The target is 50S ribosomal protein L30 from Candidatus Woesearchaeota, or possibly one domain of it.

Target sequence: MAKKKEISEELKLLKEKVKDGKAILGTERVLKQLRLGNLDRIFLASNCPSEVKKDLTINAGLVGATLIDLELSNEELGVLCKKNFFITVLGIVKE

Starting nanobody, numbered sequentially along the chain: EVQLVESGGGVVQPGGSLRLSCVASRIIDNLENIAWYRQTPGNQRDWLATIDDEGDRQYADSVKGRFTVSRDNAKNTVYLQMNSLRPEDTALYYCRDLIRAYWGQGTLVTVSS

This is the structural model for those sequences.
């Protein structure tokens, strides 16, 4: 479990990866890529539904991807990423 | 621990202007990704505007053209300039550090004749 300072560093990385087009946005797209083993880490908004989080936790464990729980809501994550939509789940593409 | 402090709220007539300030409690901390929100009783907080570390600005449709967000790096302060204020702008206004997930305590804006 990451400390608060480490979460801030992860959020800065997340912002950069979205800007560079190396992030997957949305629950279904992230789950698909996660199952294929294509994601290094996934980020979950604080208001991610419990059923979705349970699925992602299981799949991340199976493929060895890092799962990071954020204190930002899906609206705030969208704002941080400069999107006009809510982002409940976000994944970072490997390499 | 970094905390945010809003100031500049008050009572203003319809059509008036007000400038809110958001500062970090520690001078050396950067205000890199700051969002403004407002809240009326019984409702969720509404996003209004964001300024990021490169100075890029975003606005909710409800405030475009009336509100402007800006930053003064020398003072480590983020501002929300509110013009053409309406009674429906009456709310508690908050700034939020989107990286550190901090909220400020809020500053009250009342628009009434």
């Amino acid at each position: 479990m990451a400390k608060k300072k480490e979460i801030s560093e992860e959020l800065k990385l997340l912002k950069e990866k979205v800007k560079d087009g190396k992030a997957i946005l949305g629950t279904e797209r992230v789950l698909k890529q996660l199952r294929l083993g294509n994601l290094d880490r996934i980020f979950l908004a604080s208001n991610c539904p419990s059923e979705v989080k349970k699925d992602l936790t299981i799949n991340a464990g199976l493929v060895g991807a890092t799962l990071i729980d954020l204190e930002l809501s899906n609206e705030e994550l969208g704002v941080l990423c400069k999107k006009n939509f809510f982002i409940t789940v976000l994944g970072i593409v490997k390499e | 621990e970094v905390q945010l402090v809003e100031s500049g709220g008050g009572v203003v007539q319809p059509g008036g202007s007000l400038r809110l300030s958001c500062v970090a409690s520690r001078i050396i901390d950067n205000l890199e990704n700051i969002a403004w929100y407002r809240q009326t009783p019984g409702n969720q907080r509404d996003w209004l505007a964001t300024i990021d570390d490169e100075g890029d600005r975003q606005y909710a449709d409800s405030v475009k053209g009336r509100f402007t967000v800006s930053r003064d790096n020398a003072k480590n302060t983020v501002y929300l300039q509110m013009n053409s204020l309406r009674p429906e702008d009456t709310a508690l206004y908050y700034c939020r550090d989107l990286i550190r997930a901090y909220w400020g305590q809020g500053t009250l804006v009342t628009v009434s004749s």

All structures and binding changes described here come from computational prediction, not from experiments at the bench.

## Design 1: Asn33 to Asp

Asn33, in the nanobody's CDR1, rests against the target's Leu80. Changing it to Asp is predicted to improve binding, and this becomes the working design.

Asp33 keeps the Leu80 contact, and also packs against and forms a salt bridge with the target's Lys15. The binder's Asp52 gives up its own bridge to that lysine, while its Ile99 gains a backbone hydrogen bond to target Ser8 and loses some packing. The likely benefit is a charge placed beside Lys15 with almost no change in shape.

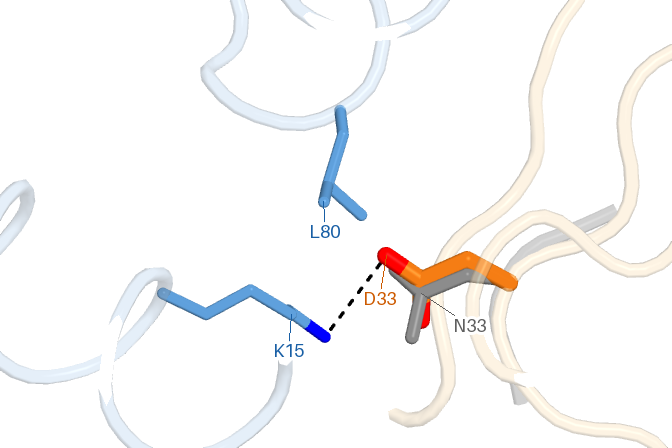
Asn33 to Asp beside target Lys15 and Leu80, with the old side chain in gray, the new one in orange and target residues in blue. Each close-up shows one of several predicted models, with close polar atoms joined by dashes; some don't hold up in repeat predictions, and the text doesn't count them.

## Design 2: Asp33 to Glu

The binder's Asp33, which touches target Lys15 and Leu80, is lengthened by one carbon to Glu. The result ranks far worse than the working design.

The model cannot place this variant on the target with confidence, so there are no contacts to interpret. Since the charge is unchanged, the longer side chain may simply not fit.

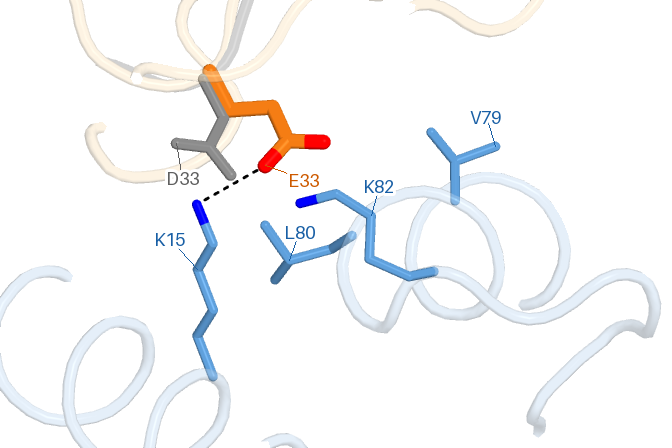
Asp33 to Glu, with target Lys15, Val79, Leu80 and Lys82.

## Design 3: Asp53 to Trp

In CDR2, Asp53 makes another salt bridge to the target's Lys15. With Trp in its place, the nanobody is expected to be a much weaker binder.

The ring only grazes Lys15, and a hydrogen bond gained between binder Arg96 and the backbone of target Glu71 does not compensate. A charge pair has apparently been traded for bulk that finds little to rest on.

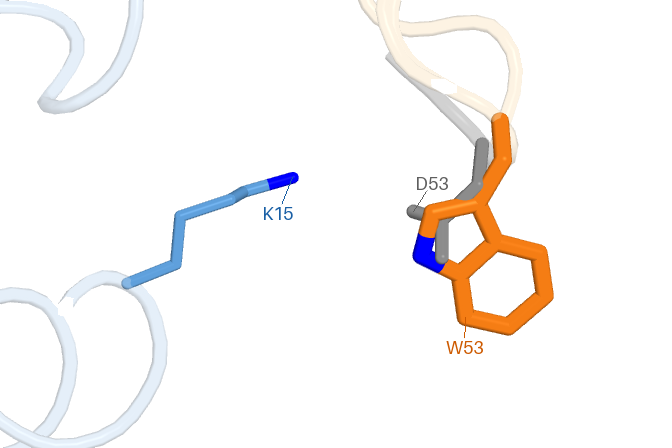
Asp53 to Trp, next to target Lys15.

## Design 4: Arg96 to Thr

Arg96 of CDR3 packs against the target's Glu76 and forms a salt bridge with it. Mutation to Thr leaves the ranking about level, and the working design keeps Arg.

Thr96 makes no lasting contact with the target. However, the binder's Tyr37 shifts from target Glu76 to Glu75, where it forms a hydrogen bond, and its Ile99 regains target Leu11. Either these gains offset the loss, or the bridge contributes little.

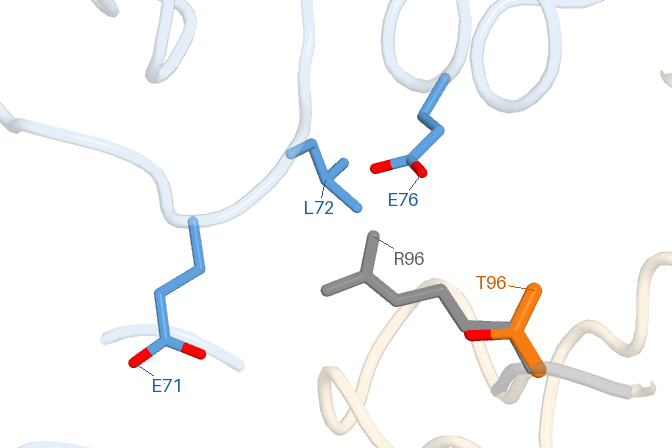
Arg96 to Thr, with target Glu71, Leu72 and Glu76.

## Design 5: Ala101 to Gly

Ala101, also in CDR3, lies against the target's Glu71. Removing its methyl group gives a design that is inferior by the score.

Gly101 has no consistent target contact, and binder Arg96 stops packing on target Glu76. Besides removing a contact, glycine may make the loop more flexible.

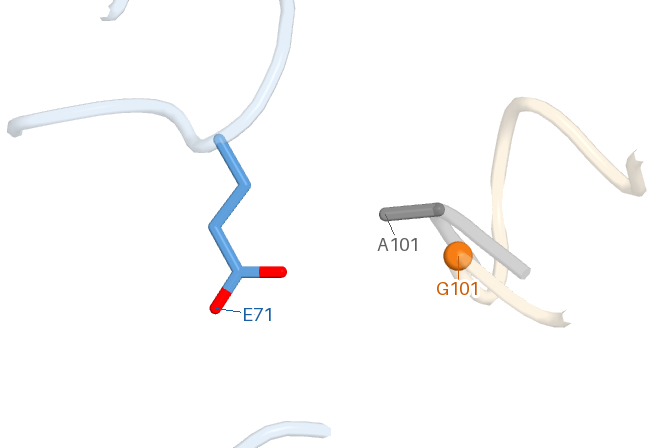
Ala101 to Gly, beside target Glu71.

## Design 6: Ala101 to His

The same alanine, with its single contact to target Glu71, is now enlarged to His. This is predicted to impair binding, so Ala stays.

His101 reaches the target's Leu72 as well as Glu71, but binder Arg96 again loses its packing on target Glu76. The ring forms no hydrogen bond, and its extra contact may be too little to pay for disturbing a neighbor.

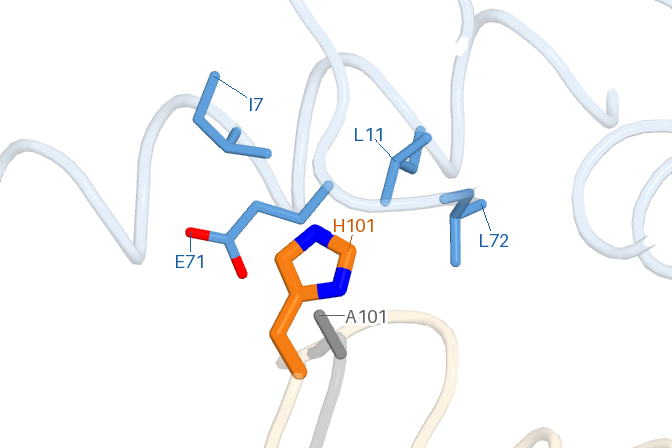
Ala101 to His, among target Ile7, Leu11, Glu71 and Leu72.

## Design 7: Gln58 to Tyr

Gln58 in CDR2 leans on the target's Lys82. The Tyr variant is far inferior to the working design by the score.

No reliable bound arrangement emerges, leaving the cause uncertain. A rigid ring could crowd Lys82, which also pairs with the binder's Asp52 and Asp56.

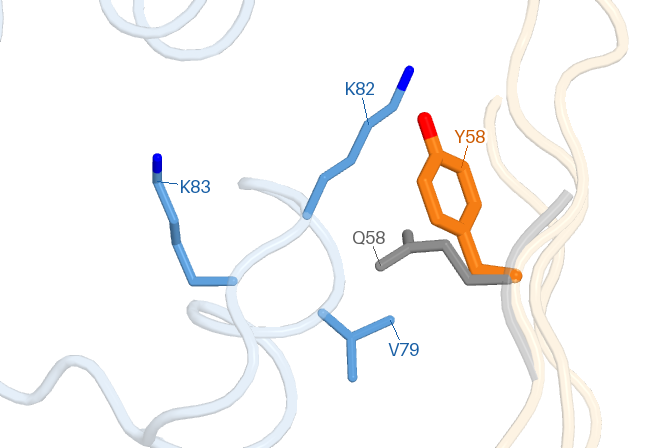
Gln58 to Tyr, with the variant laid onto the earlier design's pose near target Val79, Lys82 and Lys83.

## Design 8: Arg100 to Asn

Arg100 in CDR3 only brushes the target's Lys4 and Ser8. Replacing it with Asn ranks better, and the mutation joins Asp33 in the working design.

Asn100 hydrogen bonds to Ser8. Elsewhere, binder Tyr37 moves from target Glu76 to a hydrogen bond with Glu75, and binder Ile99 packs on target Leu11. A short, neutral amide plausibly suits this lysine-rich helix, though the neighboring adjustments may account for part of the gain.

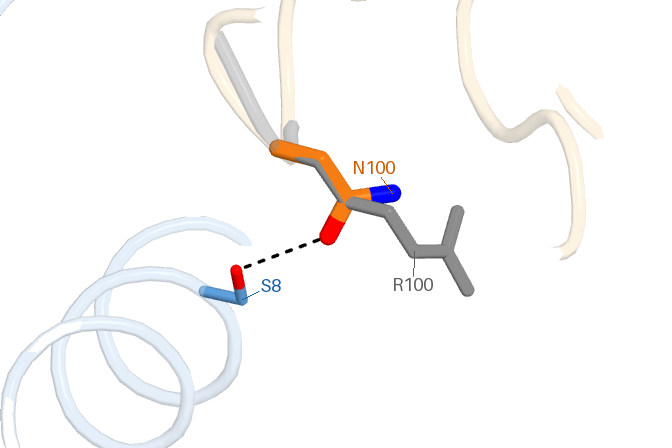
Arg100 to Asn, next to target Ser8.

## Design 9: Ala101 to Gly

With Asn100 now beside it, the binder's Ala101 still touches target Glu71 and is again mutated to Gly. A weaker binder is expected.

Gly101 makes just a glancing contact with target Lys4. On the binder, Arg96 loses its packing on target Glu76, and Tyr37 swaps target Glu75 for Glu76. The same result in two backgrounds suggests that even a methyl group helps to seat this loop.

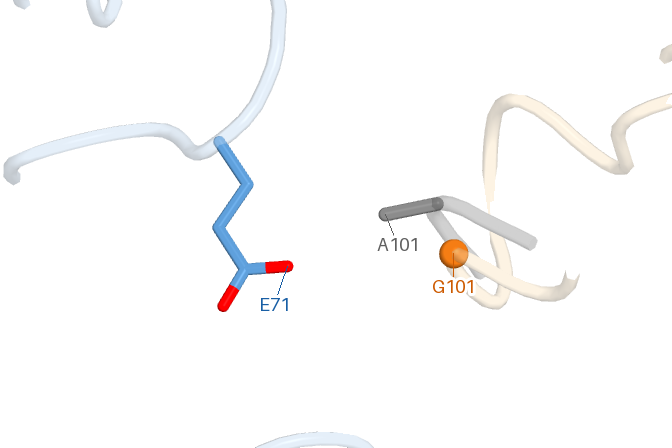
Ala101 to Gly in the Asn100 background, beside target Glu71.

## Design 10: Asp33 to Asn

Binder Asp33, paired with target Lys15 and packed on Leu80, is returned to the original Asn. The predicted binding is greatly impaired.

Only the Leu80 contact survives at this position, and the binder's Tyr37 and Ala101 lose their hold on target Glu75 and Glu71, respectively. Asn and Asp are nearly the same size, so the comparison points to the charge as the important feature.

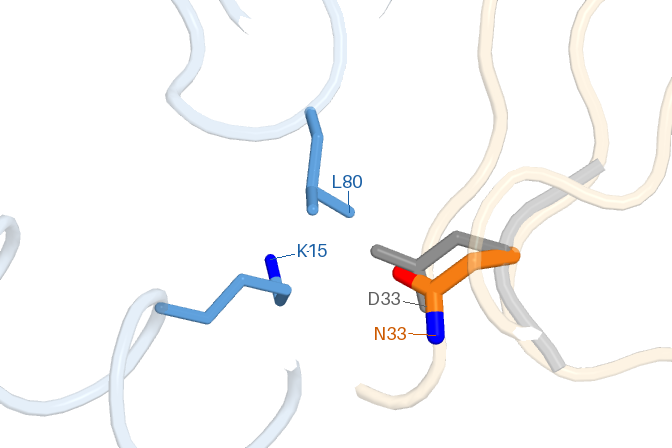
Asp33 to Asn, with target Lys15 and Leu80.

## Design 11: Ile99 to Leu

Ile99 of CDR3 packs against the target's Ser8, Leu11, Lys12 and Lys15, and its backbone hydrogen bonds to Ser8. Its isomer Leu ranks far worse.

Leu99 retains Leu11 and Lys12 and picks up Leu80, but loses Lys15 and both interactions with Ser8. Binder Leu98 also leaves target Val79, and binder Tyr37 moves from target Glu75 to Glu76. Hydrophobicity alone seems insufficient: the branch close to the backbone in Ile probably sets the loop against the helix.

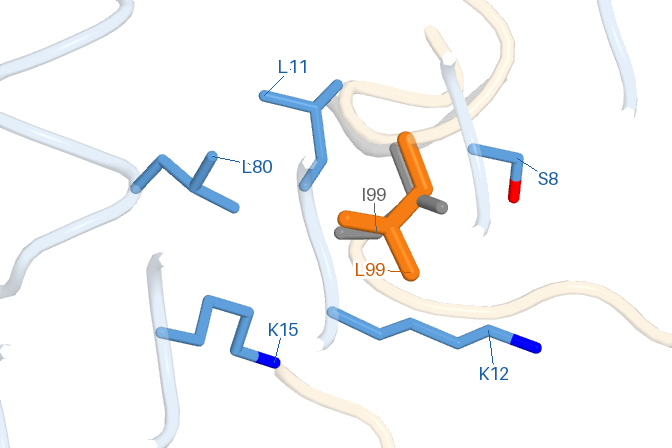
Ile99 to Leu, among target Ser8, Leu11, Lys12, Lys15 and Leu80.

## Design 12: Leu98 to Glu

The adjacent CDR3 residue, Leu98, covers the target's Glu76, Val79 and Leu80. Glu here is expected to make a far weaker binder.

The predicted complex is too uncertain to read contacts from. Chemically, a carboxylate would be poorly suited to lying on two hydrophobic side chains, and Glu76 would likely repel it.

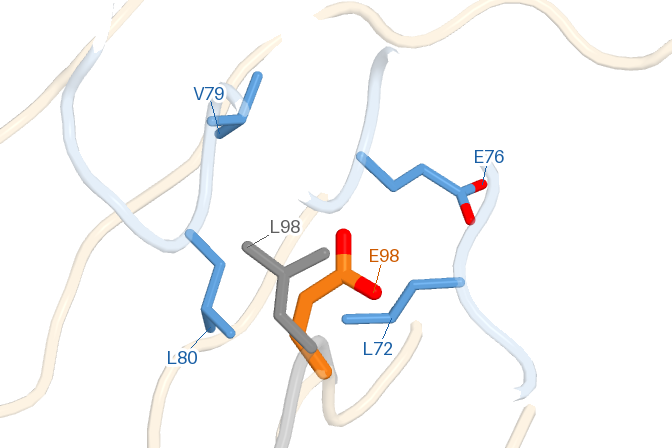
Leu98 to Glu, with target Leu72, Glu76, Val79 and Leu80.

## Design 13: Asp52 to Asn

Asp52 in CDR2 forms a salt bridge with the target's Lys82. Neutralizing it to Asn produces a design that is much inferior by the score.

Asn52 hardly reaches target Lys15 or Lys82. Farther off, binder Tyr37 trades target Glu75 for Glu76, on which binder Arg96 no longer packs. As at position 33, an amide seems unable to stand in for a carboxylate facing lysine.

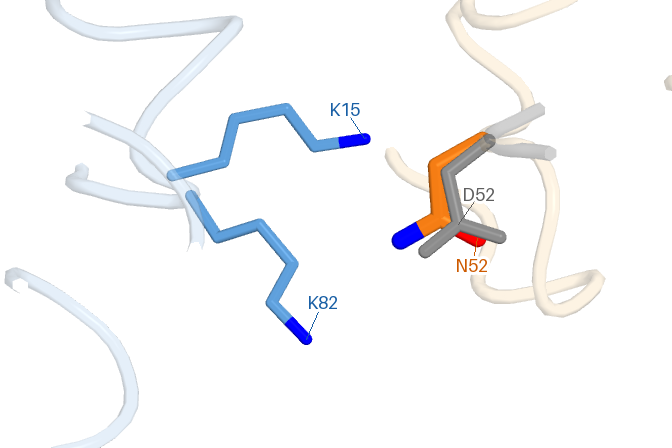
Asp52 to Asn, near target Lys15 and Lys82.

## Design 14: Arg96 to His

Binder Arg96 now hydrogen bonds to the backbone of target Glu71, in addition to its packing and salt bridge with Glu76. The mutation to His is superior by the score and is carried forward.

His96 keeps only the packing on Glu76, so the contacts do not explain the gain. Together with the level result for Thr, it suggests that the salt bridge is dispensable.

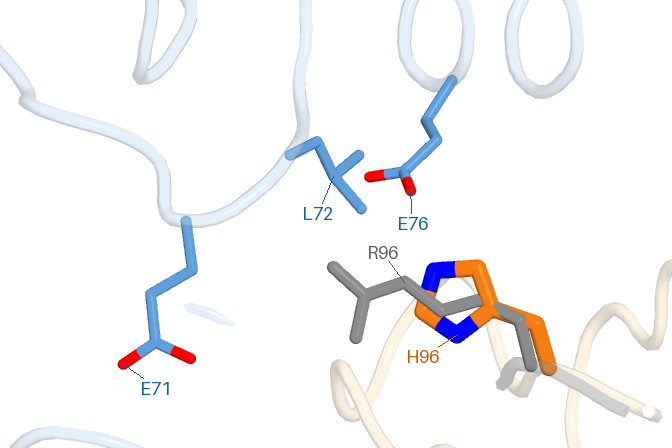
Arg96 to His, with target Glu71, Leu72 and Glu76.

## Design 15: Glu32 to Leu

Glu32 of CDR1 pairs with the target's Lys12 through a salt bridge. Substituting Leu ranks worse, and Glu is retained.

Leu32 scarcely meets Lys12, and binder Ala101 loses contact with target Glu71. The lost charge pair is the likely cause, although the penalty is smaller than for removing the acids at binder positions 33, 52 and 53.

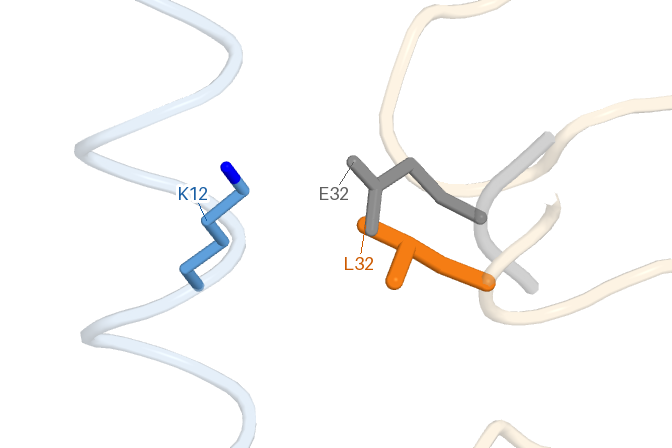
Glu32 to Leu, beside target Lys12.

## Design 16: Asp33 to Ile

Binder Asp33 contacts both the charged Lys15 and the hydrophobic Leu80 of the target. Exchanging it for Ile is predicted to impair binding severely.

Ile33 packs on Lys15 but cannot form a salt bridge, and it loses Leu80 despite being hydrophobic itself. Nonpolar contact with the lysine appears to be a poor substitute for pairing with its charge.

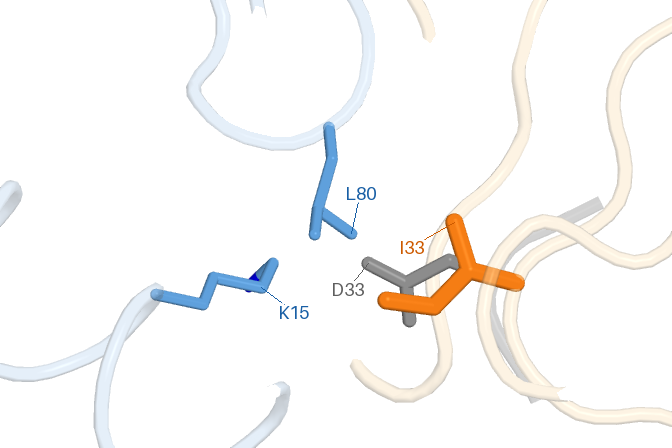
Asp33 to Ile, with target Lys15 and Leu80.

## Design 17: Asp33 to Ser

Next, the small, polar Ser replaces binder Asp33 against target Lys15 and Leu80. This design ranks far below the working design.

Ser33 makes only faint contact with either residue. Binder Asp52 recovers its bridge to Lys15 without rescuing the design, and binder Ala101 comes off target Glu71. Taken together, Glu, Asn, Ile and Ser imply that this position needs both a negative charge and the length of Asp.

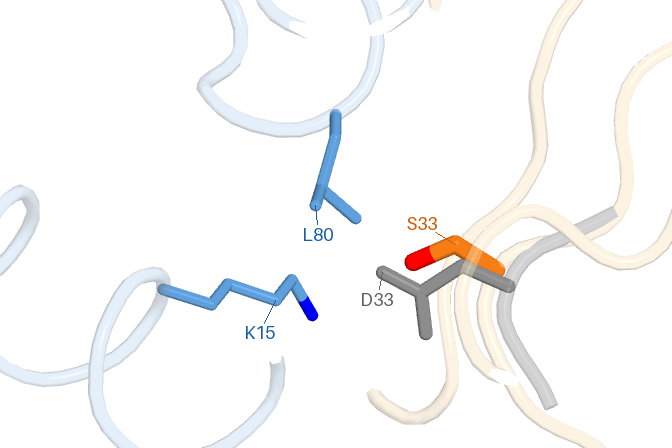
Asp33 to Ser, with target Lys15 and Leu80.

## Design 18: Ala101 to Tyr

The binder's Ala101, still packed on target Glu71, is mutated to Tyr. The nanobody is expected to be a stronger binder, and this becomes the working design.

Tyr101 packs on the target's Glu71 and Leu72 and hydrogen bonds to both the Glu71 backbone and Glu76. Binder His96 gains a hydrogen bond to Glu76 as well. His at position 101 reached the same packing partners without these bonds, so the polar reach of Tyr probably matters more than bulk. The comparison is imperfect, because positions 96 and 100 have changed since then.

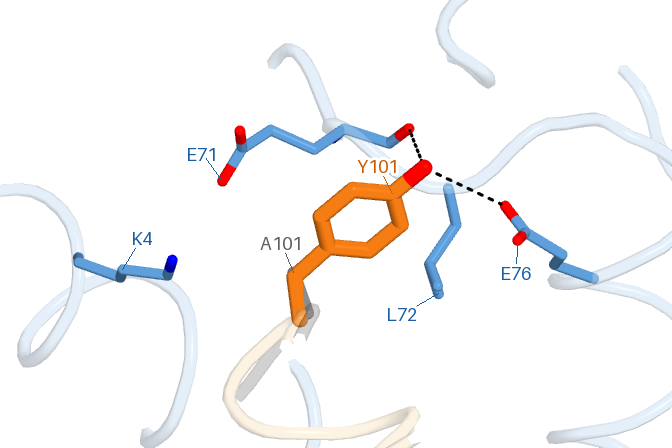
Ala101 to Tyr, among target Lys4, Glu71, Leu72 and Glu76.

## Design 19: Asn100 to Arg

Binder Asn100 hydrogen bonds to target Ser8 and, through its backbone, to Lys4. Restoring the original Arg leaves predicted binding essentially unchanged, and the working design keeps Asn.

Arg100 preserves the backbone bond but not the one to Ser8. The binder's Tyr101 gains packing on target Glu76, while its His96, Ile99 and Tyr102 each lose a packing contact. The earlier advantage of Asn thus seems to depend on context, perhaps fading once His96 and Tyr101 support the loop.

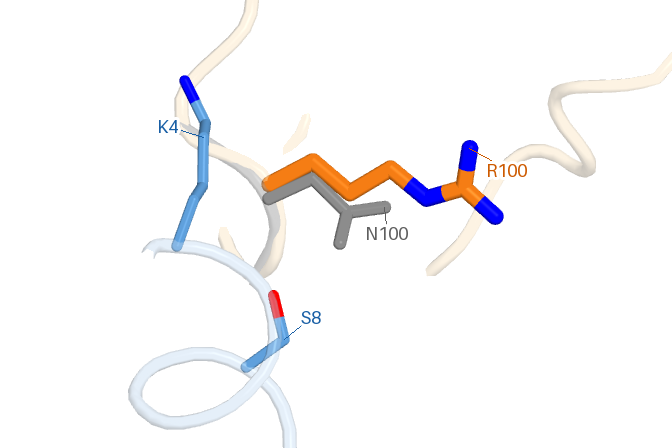
Asn100 to Arg, near target Lys4 and Ser8.

## The final design

Design 18 is the best overall, combining Asn33 to Asp, Arg96 to His, Arg100 to Asn and Ala101 to Tyr. It ranks far better than the starting nanobody, and its interface is predicted with confidence.

Final sequence: EVQLVESGGGVVQPGGSLRLSCVASRIIDNLEDIAWYRQTPGNQRDWLATIDDEGDRQYADSVKGRFTVSRDNAKNTVYLQMNSLRPEDTALYYCHDLINYYWGQGTLVTVSS

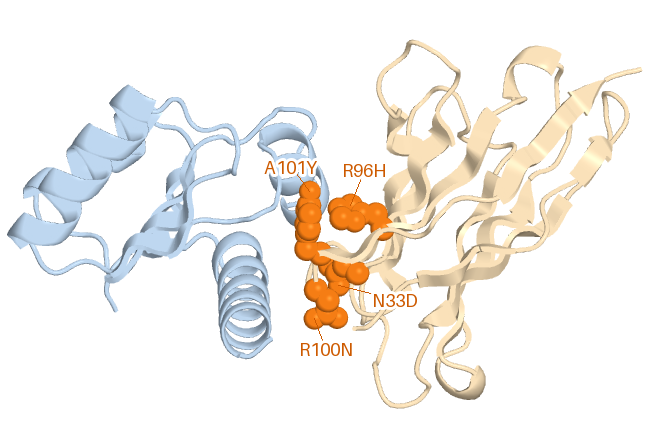
The whole final complex, with the target in pale blue, the binder in pale orange and the side chains that differ from the start as orange spheres.

## What the target wants

The predictions favor acidic CDR1 and CDR2 residues facing the target's lysines: Glu32 with Lys12, Asp33 and Asp53 with Lys15, and Asp52 with Lys82. The binder's Glu54 and Asp56 add bridges to target Lys19 and Lys82, but were not varied. Nor were its framework residues Tyr37 and Trp47, which meet target Glu75 and Val79.

In CDR3, the predictions favor hydrophobic side chains of the right shape, with Leu98 on target Leu80 and Ile99 against target Ser8, Leu11 and Lys12. Toward the target's acidic Glu71 and Glu76, the preferred binder residues are His96 and Tyr101, which offer packing and hydrogen bonds rather than a salt bridge. Position 100 is more tolerant, with Asn helpful in one background and level with Arg in another.

The changes to avoid, by these predictions, are removing the binder's acids at 32, 33, 52 or 53, putting an acid at 98 or Tyr at 58, and using Gly or His at 101. Even the conservative swaps of Asp33 to Glu and Ile99 to Leu are strongly disfavored, so side-chain shape appears to matter as much as chemical class.